# Redesigning a nanobody against a Bacillales hydrolase

Target, a Bacillales hydrolase (possibly a single domain): MKEISAGGVVYRRNGDALELLMIEDRYSKWTLAKGKKEPGETDEETALREIEEETGVRGRIIAKLETVHYRYFHPKHGDVDKEVHYYLVEARSDDVTPQLSEITKAVWLPVNKAWQLQKEEGYDNNRSVIWKALNRLGVQPS

Starting nanobody, numbered sequentially along the chain: DVQLVESGGGLVQPGGSLRLSCAASESIFSKLDMAWYRQGPGEQRELVAVIEDNGRTYYADSVKGRFTISRDNAKNMVYLLMSNLRPEDTAVYYCNRFFYGPWGQGTQVTVSS

Co-folded model of the target and the binder:
Amino acid sequence: MKEISAGGVVYRRNGDALELLMIEDRYSKWTLAKGKKEPGETDEETALREIEEETGVRGRIIAKLETVHYRYFHPKHGDVDKEVHYYLVEARSDDVTPQLSEITKAVWLPVNKAWQLQKEEGYDNNRSVIWKALNRLGVQPS
Amino acid sequence: DVQLVESGGGLVQPGGSLRLSCAASESIFSKLDMAWYRQGPGEQRELVAVIEDNGRTYYADSVKGRFTISRDNAKNMVYLLMSNLRPEDTAVYYCNRFFYGPWGQGTQVTVSS
């Protein structure tokens, strides 16, 4: 079974600080907002919709970052081949309202803290996505 | 504070190779993510490559497949092996902790025929 999802690395500038929107899922892992594509959507539309649904943050697509592929077992569907299309997304709103049915927290973090948090408490397949976001954003020491 | 000394730059022809070195004085070096940056003439400084404390590496698209970052934690060293050099790689190269300053003097790499 093939499953298509989209999401993104959402960023904002808060004064001199560059921040990323990170979410904590119900398994206490820190990850990126994403969700399943609905019929008739583009991947970009899916990404923006899922980001807003899960976190309350509206955004604008800046660039494609990466498509991540992996498999998992579903009790009903058996083996699922999943692909997730990740985008770099500029935040168009600041307020966070986590969708508690899906995630436990959504927070803005400075990029250095987001990088370290994902390393320590995130999923391996998100690492390259966050790297591409940071590289695209031109992250430098202040 | 961390003191970082870059070396190994020079003049090289297109297609050539250089190995840059970064000596760090930080006692917790083995726990730091380290990076190479570069700044070309009239350009902003850009991120080139990162190596994590566990050895995992990341590269800017412009250098991927041509540059290799590595580290020697016993010697507090970070290296950047640059192969198949192009004129657009001409820059001052800086080593630093990922996300943190301050900047050292850097080492000049000039790729010219």
């Amino acid at each position: 079974m093939k499953e298509i999802s989209a999401g993104g690395v959402v960023y904002r500038r808060n004064g001199d600080a560059l921040e990323l929107l990170m979410i904590e899922d119900r398994y206490s892992k820190w990850t990126l907002a994403k969700g399943k594509k609905e019929p008739g959507e583009t991947d970009e539309e899916t990404a923006l919709r899922e980001i807003e649904e899960e976190t309350g943050v509206r955004g604008r697509i800046i660039a494609k970052l990466e498509t991540v592929h992996y498999r998992y077992f579903h009790p009903k569907h058996g083996d699922v081949d999943k692909e997730v299309h990740y985008y770099l997304v500029e935040a168009r709103s600041d307020d966070v309202t986590p969708q508690l049915s899906e995630i436990t927290k959504a927070v803005w973090l400075p990029v250095n803290k987001a990088w370290q948090l994902q390393k320590e408490e995130g999923y391996d397949n998100n690492r390259s996505v966050i790297w591409k976001a940071l590289n695209r954003l031109g992250v430098q020491p202040s | 504070d961390v003191q970082l000394v870059e070396s190994g730059g020079g003049l090289v022809q297109p297609g050539g190779s250089l190995r840059l070195s970064c000596a760090a004085s930080e006692s917790i070096f083995s726990k730091l993510d380290m990076a190479w940056y570069r700044q070309g003439p009239g350009e902003q400084r850009e991120l080139v490559a990162v190596i994590e404390d566990n050895g995992r590496t990341y590269y800017a698209d412009s250098v991927k497949g041509r540059f290799t970052i590595s580290r020697d934690n016993a010697k507090n060293m970070v290296y950047l092996l640059m192969s198949n050099l192009r004129p657009e790689d001409t820059a001052v190269y800086y080593c630093n902790r990922f996300f943190y300053g301050p900047w050292g003097q850097g080492t000049q790499v000039t790729v010219s025929s």

All structures and binding outcomes here are computed predictions, untested by experiment.

## E52Q

Binder E52, in CDR2, rests against target W115 and K119 and forms a salt bridge with R127. Does neutral glutamine affect binding?

Result: It seems to: predicted binding weakens sharply. The mutant has no reliable pose. Glutamine is similar in size, so the missing charge probably matters.

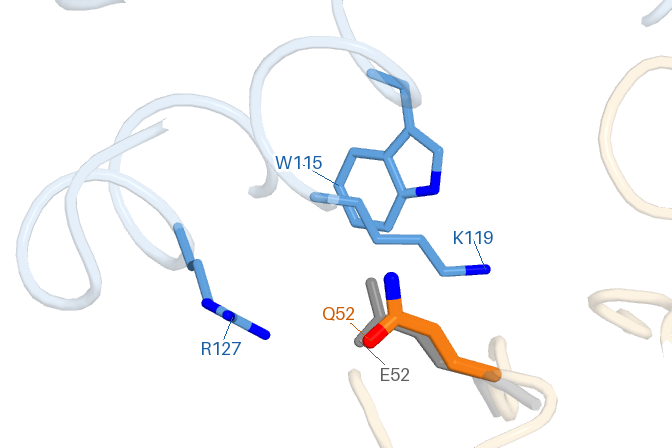
E52Q beside target W115, K119 and R127, with the old side chain gray, the new one orange and target residues blue. The close-ups each come from a single predicted structure, whose polar contacts are dashed; the description keeps to bonds found in a majority of the models.

## Y58V

Y58 in CDR2 lies against target W115, R127 and W131 and hydrogen-bonds to R127. Is the valine mutant a stronger binder?

Result: No, it is predicted to be far weaker. Its placement becomes uncertain, perhaps because valine cannot span the surface the ring covers.

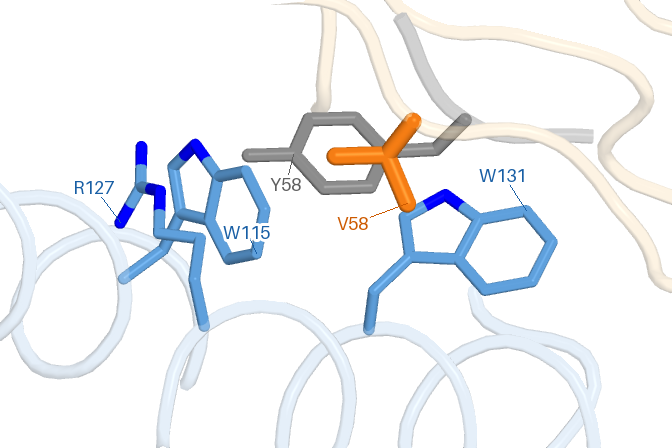
Y58V with target W115, R127 and W131.

## G101N

G101 in CDR3 only grazes target P141. Would asparagine improve on the working design, still the starting sequence?

Result: No, a predicted step backward. N101 hydrogen-bonds to the backbone of target S142, while binder Y100 loses its bond to target N112. This trade does not clearly explain the decline.

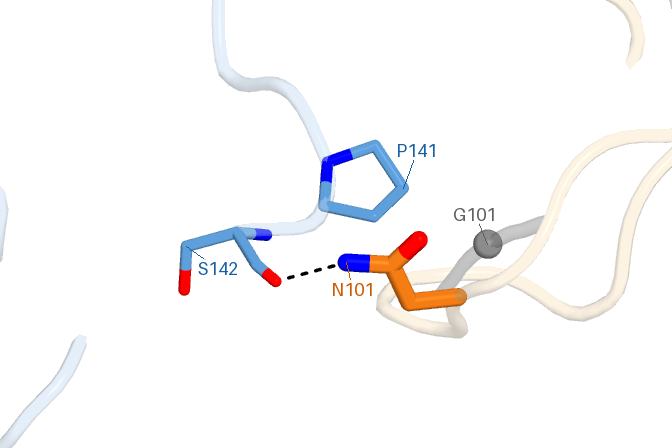
G101N with target P141 and S142.

## N96I

N96 in CDR3 also makes little contact with target P141. How does isoleucine stack up against the working design?

Result: Ahead in predicted binding, so N96I is carried forward. I96 settles against target P141, and binder Y37 gains a hydrogen bond to target V139's backbone. A nonpolar side chain likely suits the proline ring.

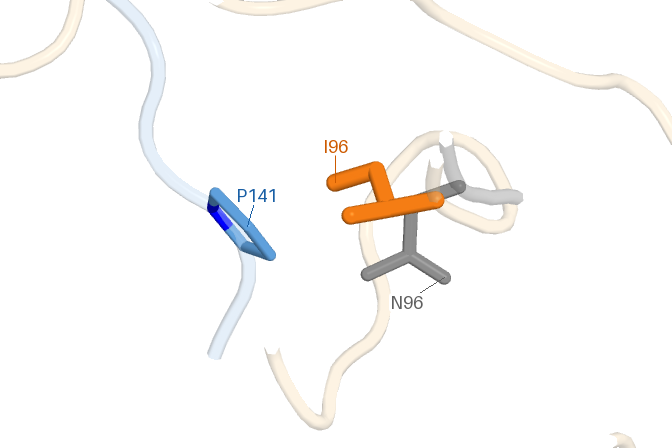
N96I with target P141.

## E52F

Binder E52 now touches target K119 and pairs with R127. Does phenylalanine change binding?

Result: Apparently so: modelled binding falls steeply. No convincing pose emerges. Like glutamine, the ring offers no negative charge to these basic residues, a plausible shared cause.

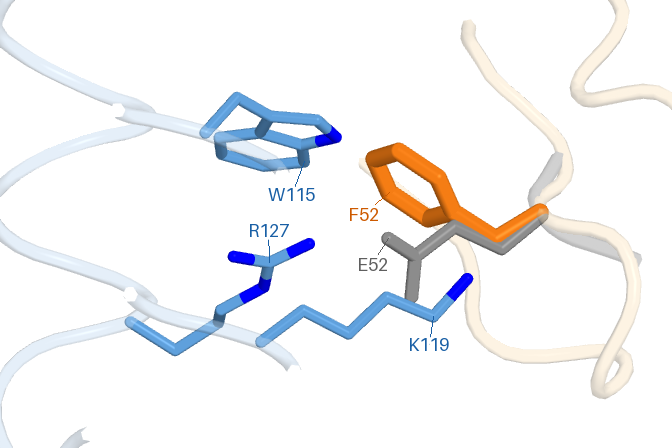
E52F overlaid on the earlier pose, with target W115, K119 and R127.

## I96S

Binder I96 leans on target P141. Does small, polar serine make a stronger binder?

Result: No, a weaker one by prediction. S96 hardly reaches the proline, binder Y37 loses its bond to target V139, and binder E52 stops packing against target K119. Although binder Y100 gains packing on target N112, nonpolar bulk at 96 appears more valuable.

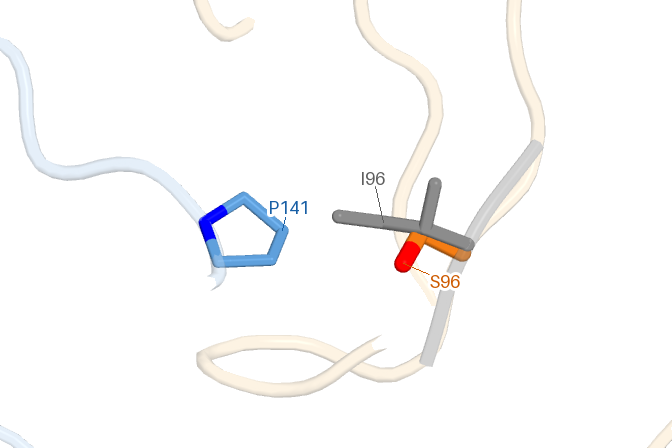
I96S with target P141.

## D33E and F99I

D33 in CDR1 forms a salt bridge with target K119. F99 in CDR3 nestles among target V111, N112, W115, L134 and V139, and bonds backbone to backbone with S142. Are a longer acid and a smaller hydrophobe an improvement?

Result: No, a large predicted setback. The mutant cannot be placed reliably, and this pair alone cannot show which substitution is responsible.

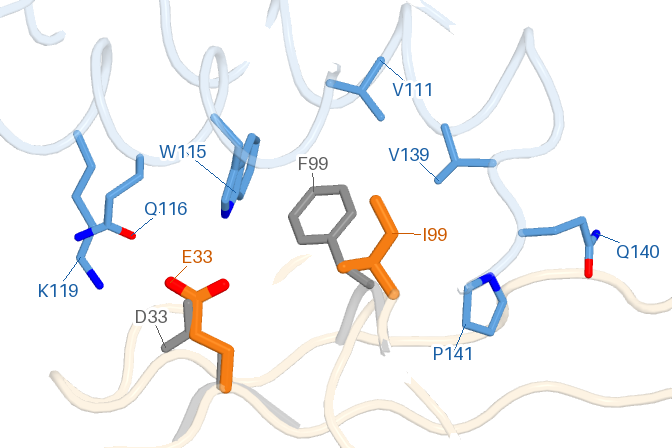
D33E and F99I overlaid on the earlier pose, with target residues including V111, W115, K119 and V139.

## V50E and D53L

In CDR2, V50 contacts target W131, and D53 pairs with target K119. How does a mutant with glutamate at 50 and leucine at 53 compare?

Result: Far behind the working design in predicted binding, with no dependable pose. Putting charge against tryptophan could hurt, as could removing the salt bridge.

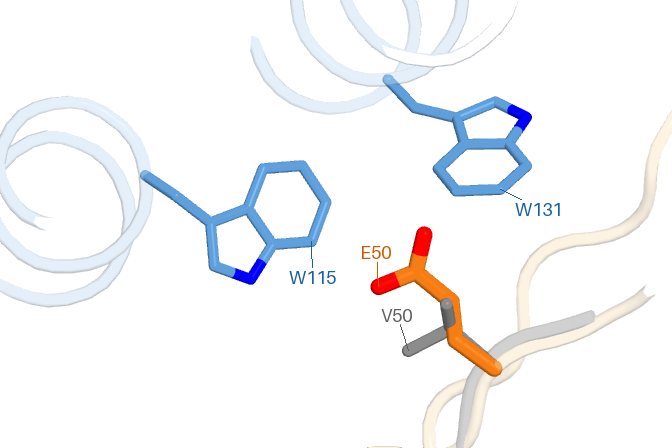
V50E overlaid on the earlier pose, with target W115 and W131.

## F99I

Binder F99 fills the largely nonpolar patch around target V111, W115 and L134. Does isoleucine alone affect binding?

Result: It seems to: computed binding weakens. I99 keeps target N112, W115 and V139 but loses V111, L134 and the S142 backbone bond. Binder Y58 and Y59 lose hydrogen bonds, though F98 and Y100 gain packing. The ring probably fills this patch better, and the steeper fall alongside D33E suggests that the longer acid adds harm.

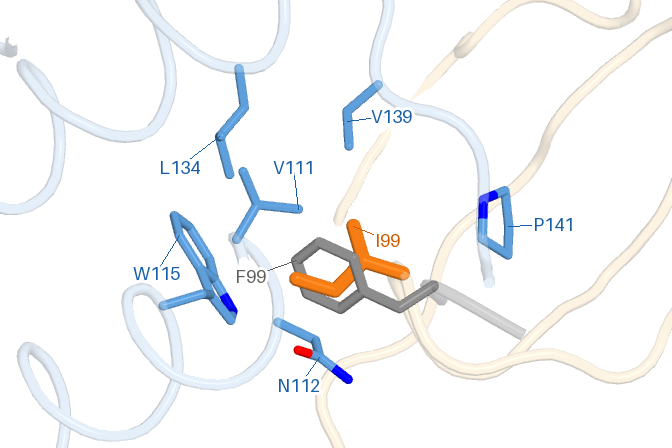
F99I with target V111, N112, W115, L134, V139 and P141.

## D33S

Binder D33 pairs with target K119. Is the mutant with uncharged serine stronger?

Result: No, it is expected to be much weaker. Its pose is unresolved, plausibly because a hydroxyl cannot replace the salt bridge.

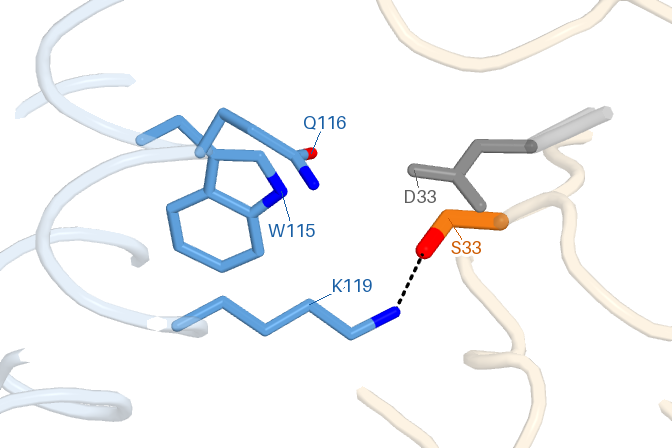
D33S with target W115, Q116 and K119.

## Y59W and F98I

Y59 in CDR2 hydrogen-bonds through its backbone to target W131, while F98 in CDR3 rests on target W115. Would tryptophan at 59 and isoleucine at 98 improve the working design?

Result: No, a major predicted step backward. W59 keeps the backbone bond, but I98 finds no lasting contact. Binder Y58 gains contact with target S128 and loses its bond to R127. Losing the F98 ring is a plausible cause, though neither substitution is tested alone.

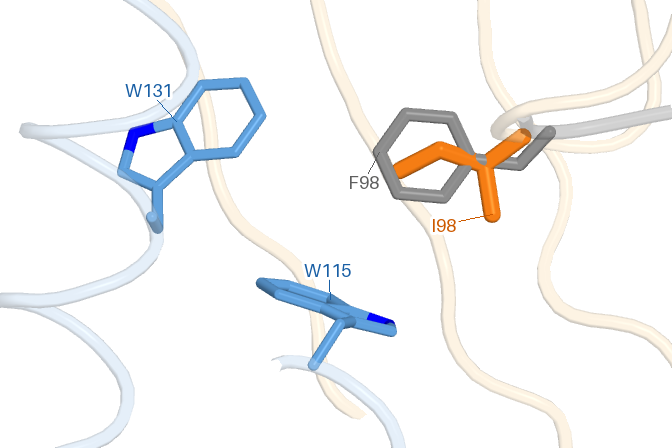
F98I with target W115 and W131.

## D33S and E52S

Binder D33 and E52 pair with target K119 and R127, respectively. How does serine at both positions measure up?

Result: Far behind in modelled binding, without a trustworthy pose. Lost charge pairing is the likely reason, but D33S alone already does severe damage, so the share of E52S is unknown.

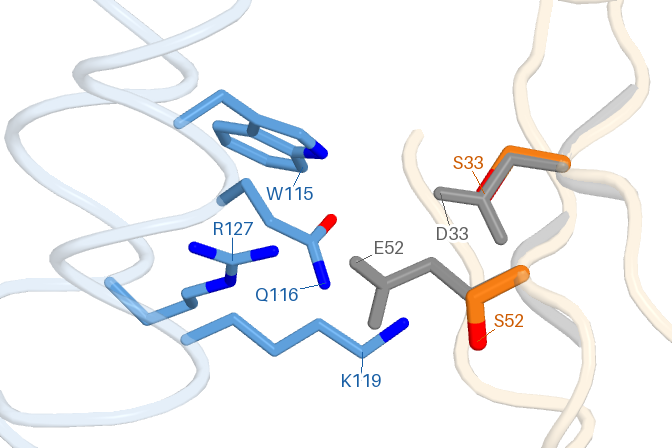
D33S and E52S overlaid on the earlier pose, with target W115, Q116, K119 and R127.

## D33F

Here binder D33, the partner of target K119, becomes a bulky phenylalanine. Does binding change?

Result: It appears to: predicted binding drops greatly, and no clear pose remains. Taken with the serine and glutamate mutants, this suggests that both charge and short reach matter here.

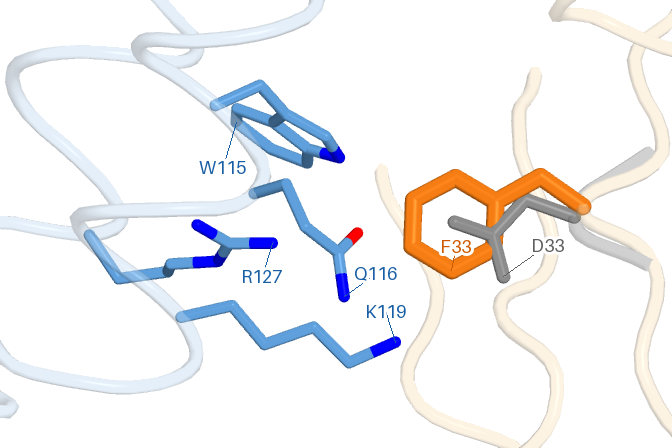
D33F overlaid on the earlier pose, with target W115, Q116, K119 and R127.

## V50L and Y100K

Binder V50 touches target W131, and Y100 in CDR3 hydrogen-bonds to target N112. Do leucine at 50 and lysine at 100 make a stronger binder?

Result: Yes, stronger by prediction, and both join the working design. L50 reaches target W115 as well as W131, while K100 merely brushes target P141 and S142. Binder F98 gains contact with target L134, but Y58 and F99 lose their hydrogen bonds to the target. Fuller packing on the tryptophans may explain the gain, though neither substitution can be credited alone.

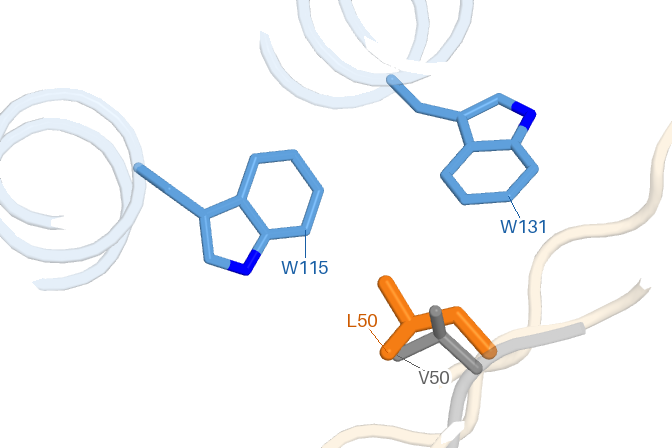
V50L with target W115 and W131.

## Y59F

Binder Y59 now only skims target W131. Is removing its hydroxyl an improvement?

Result: No, predicted binding is roughly equal, so Y59 stays. F59 hydrogen-bonds to target W131 through its backbone, and the hydroxyl seems dispensable.

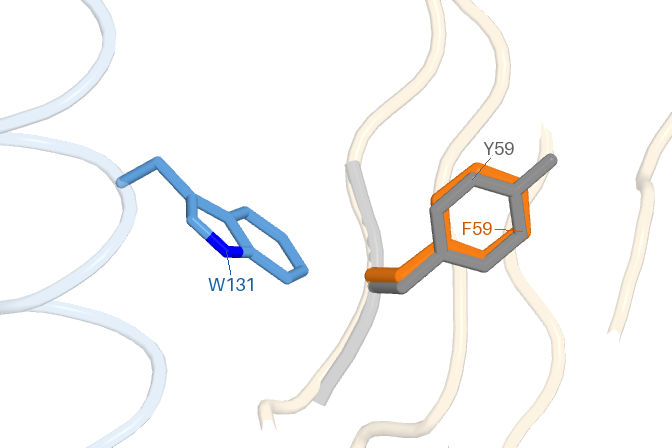
Y59F with target W131.

## G101V

Binder G101 sits loosely beside target P141 and S142. How does valine stack up against the working design?

Result: Ahead in predicted binding, so it is kept. V101 presses against both residues, and it and binder F99 each gain a backbone bond to target S142, while binder F98 loses contact with target L134. Valine probably suits the proline better than asparagine, although that mutant has an earlier background.

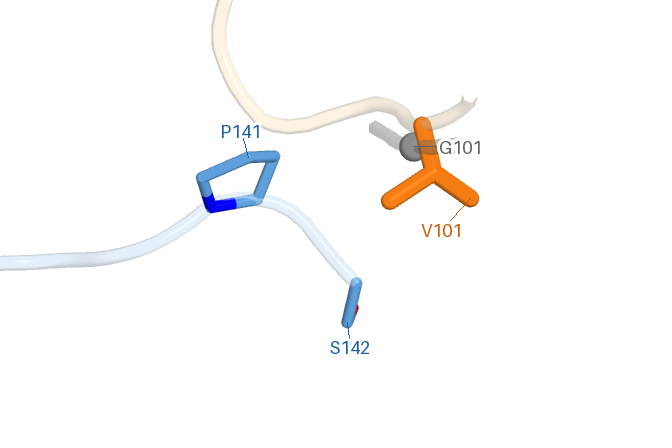
G101V with target P141 and S142.

## What this target wants from a binder

The best design carries V50L, N96I, Y100K and G101V, and is predicted to bind far better than the start, with a confidently modelled interface.

Final sequence: DVQLVESGGGLVQPGGSLRLSCAASESIFSKLDMAWYRQGPGEQRELVALIEDNGRTYYADSVKGRFTISRDNAKNMVYLLMSNLRPEDTAVYYCIRFFKVPWGQGTQVTVSS

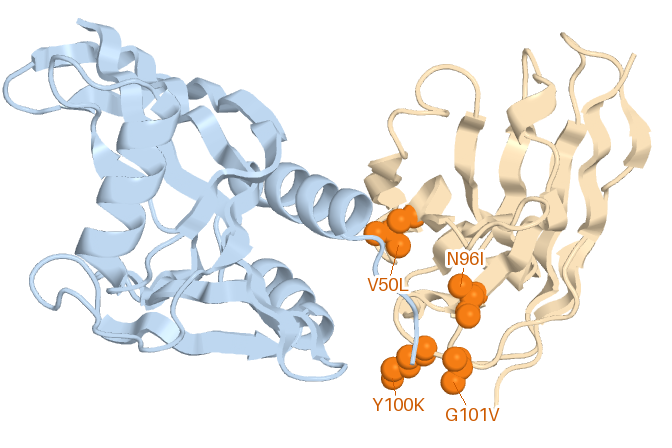
The final complex, with the target pale blue, the binder pale orange and the substituted side chains as orange spheres.

The predictions favor acids facing target K119 and R127: aspartate at binder position 33 and glutamate at 52, with D53 also pairing but never tested alone. Around target W115 and W131, they favor aromatic rings at binder 58, 99 and probably 98, and apparently a nonpolar residue such as leucine at 50. Near target P141, they favor branched nonpolar side chains at binder 96 and 101, alongside framework Y37 and W103, with hydrogen bonds to the target's backbone from V139 to S142.

Binder position 59 tolerates phenylalanine, and 100 accepts lysine, at least alongside V50L. The predictions argue against neutralizing binder 33 or 52, shrinking the contacting aromatic rings, or placing small polar side chains against target P141.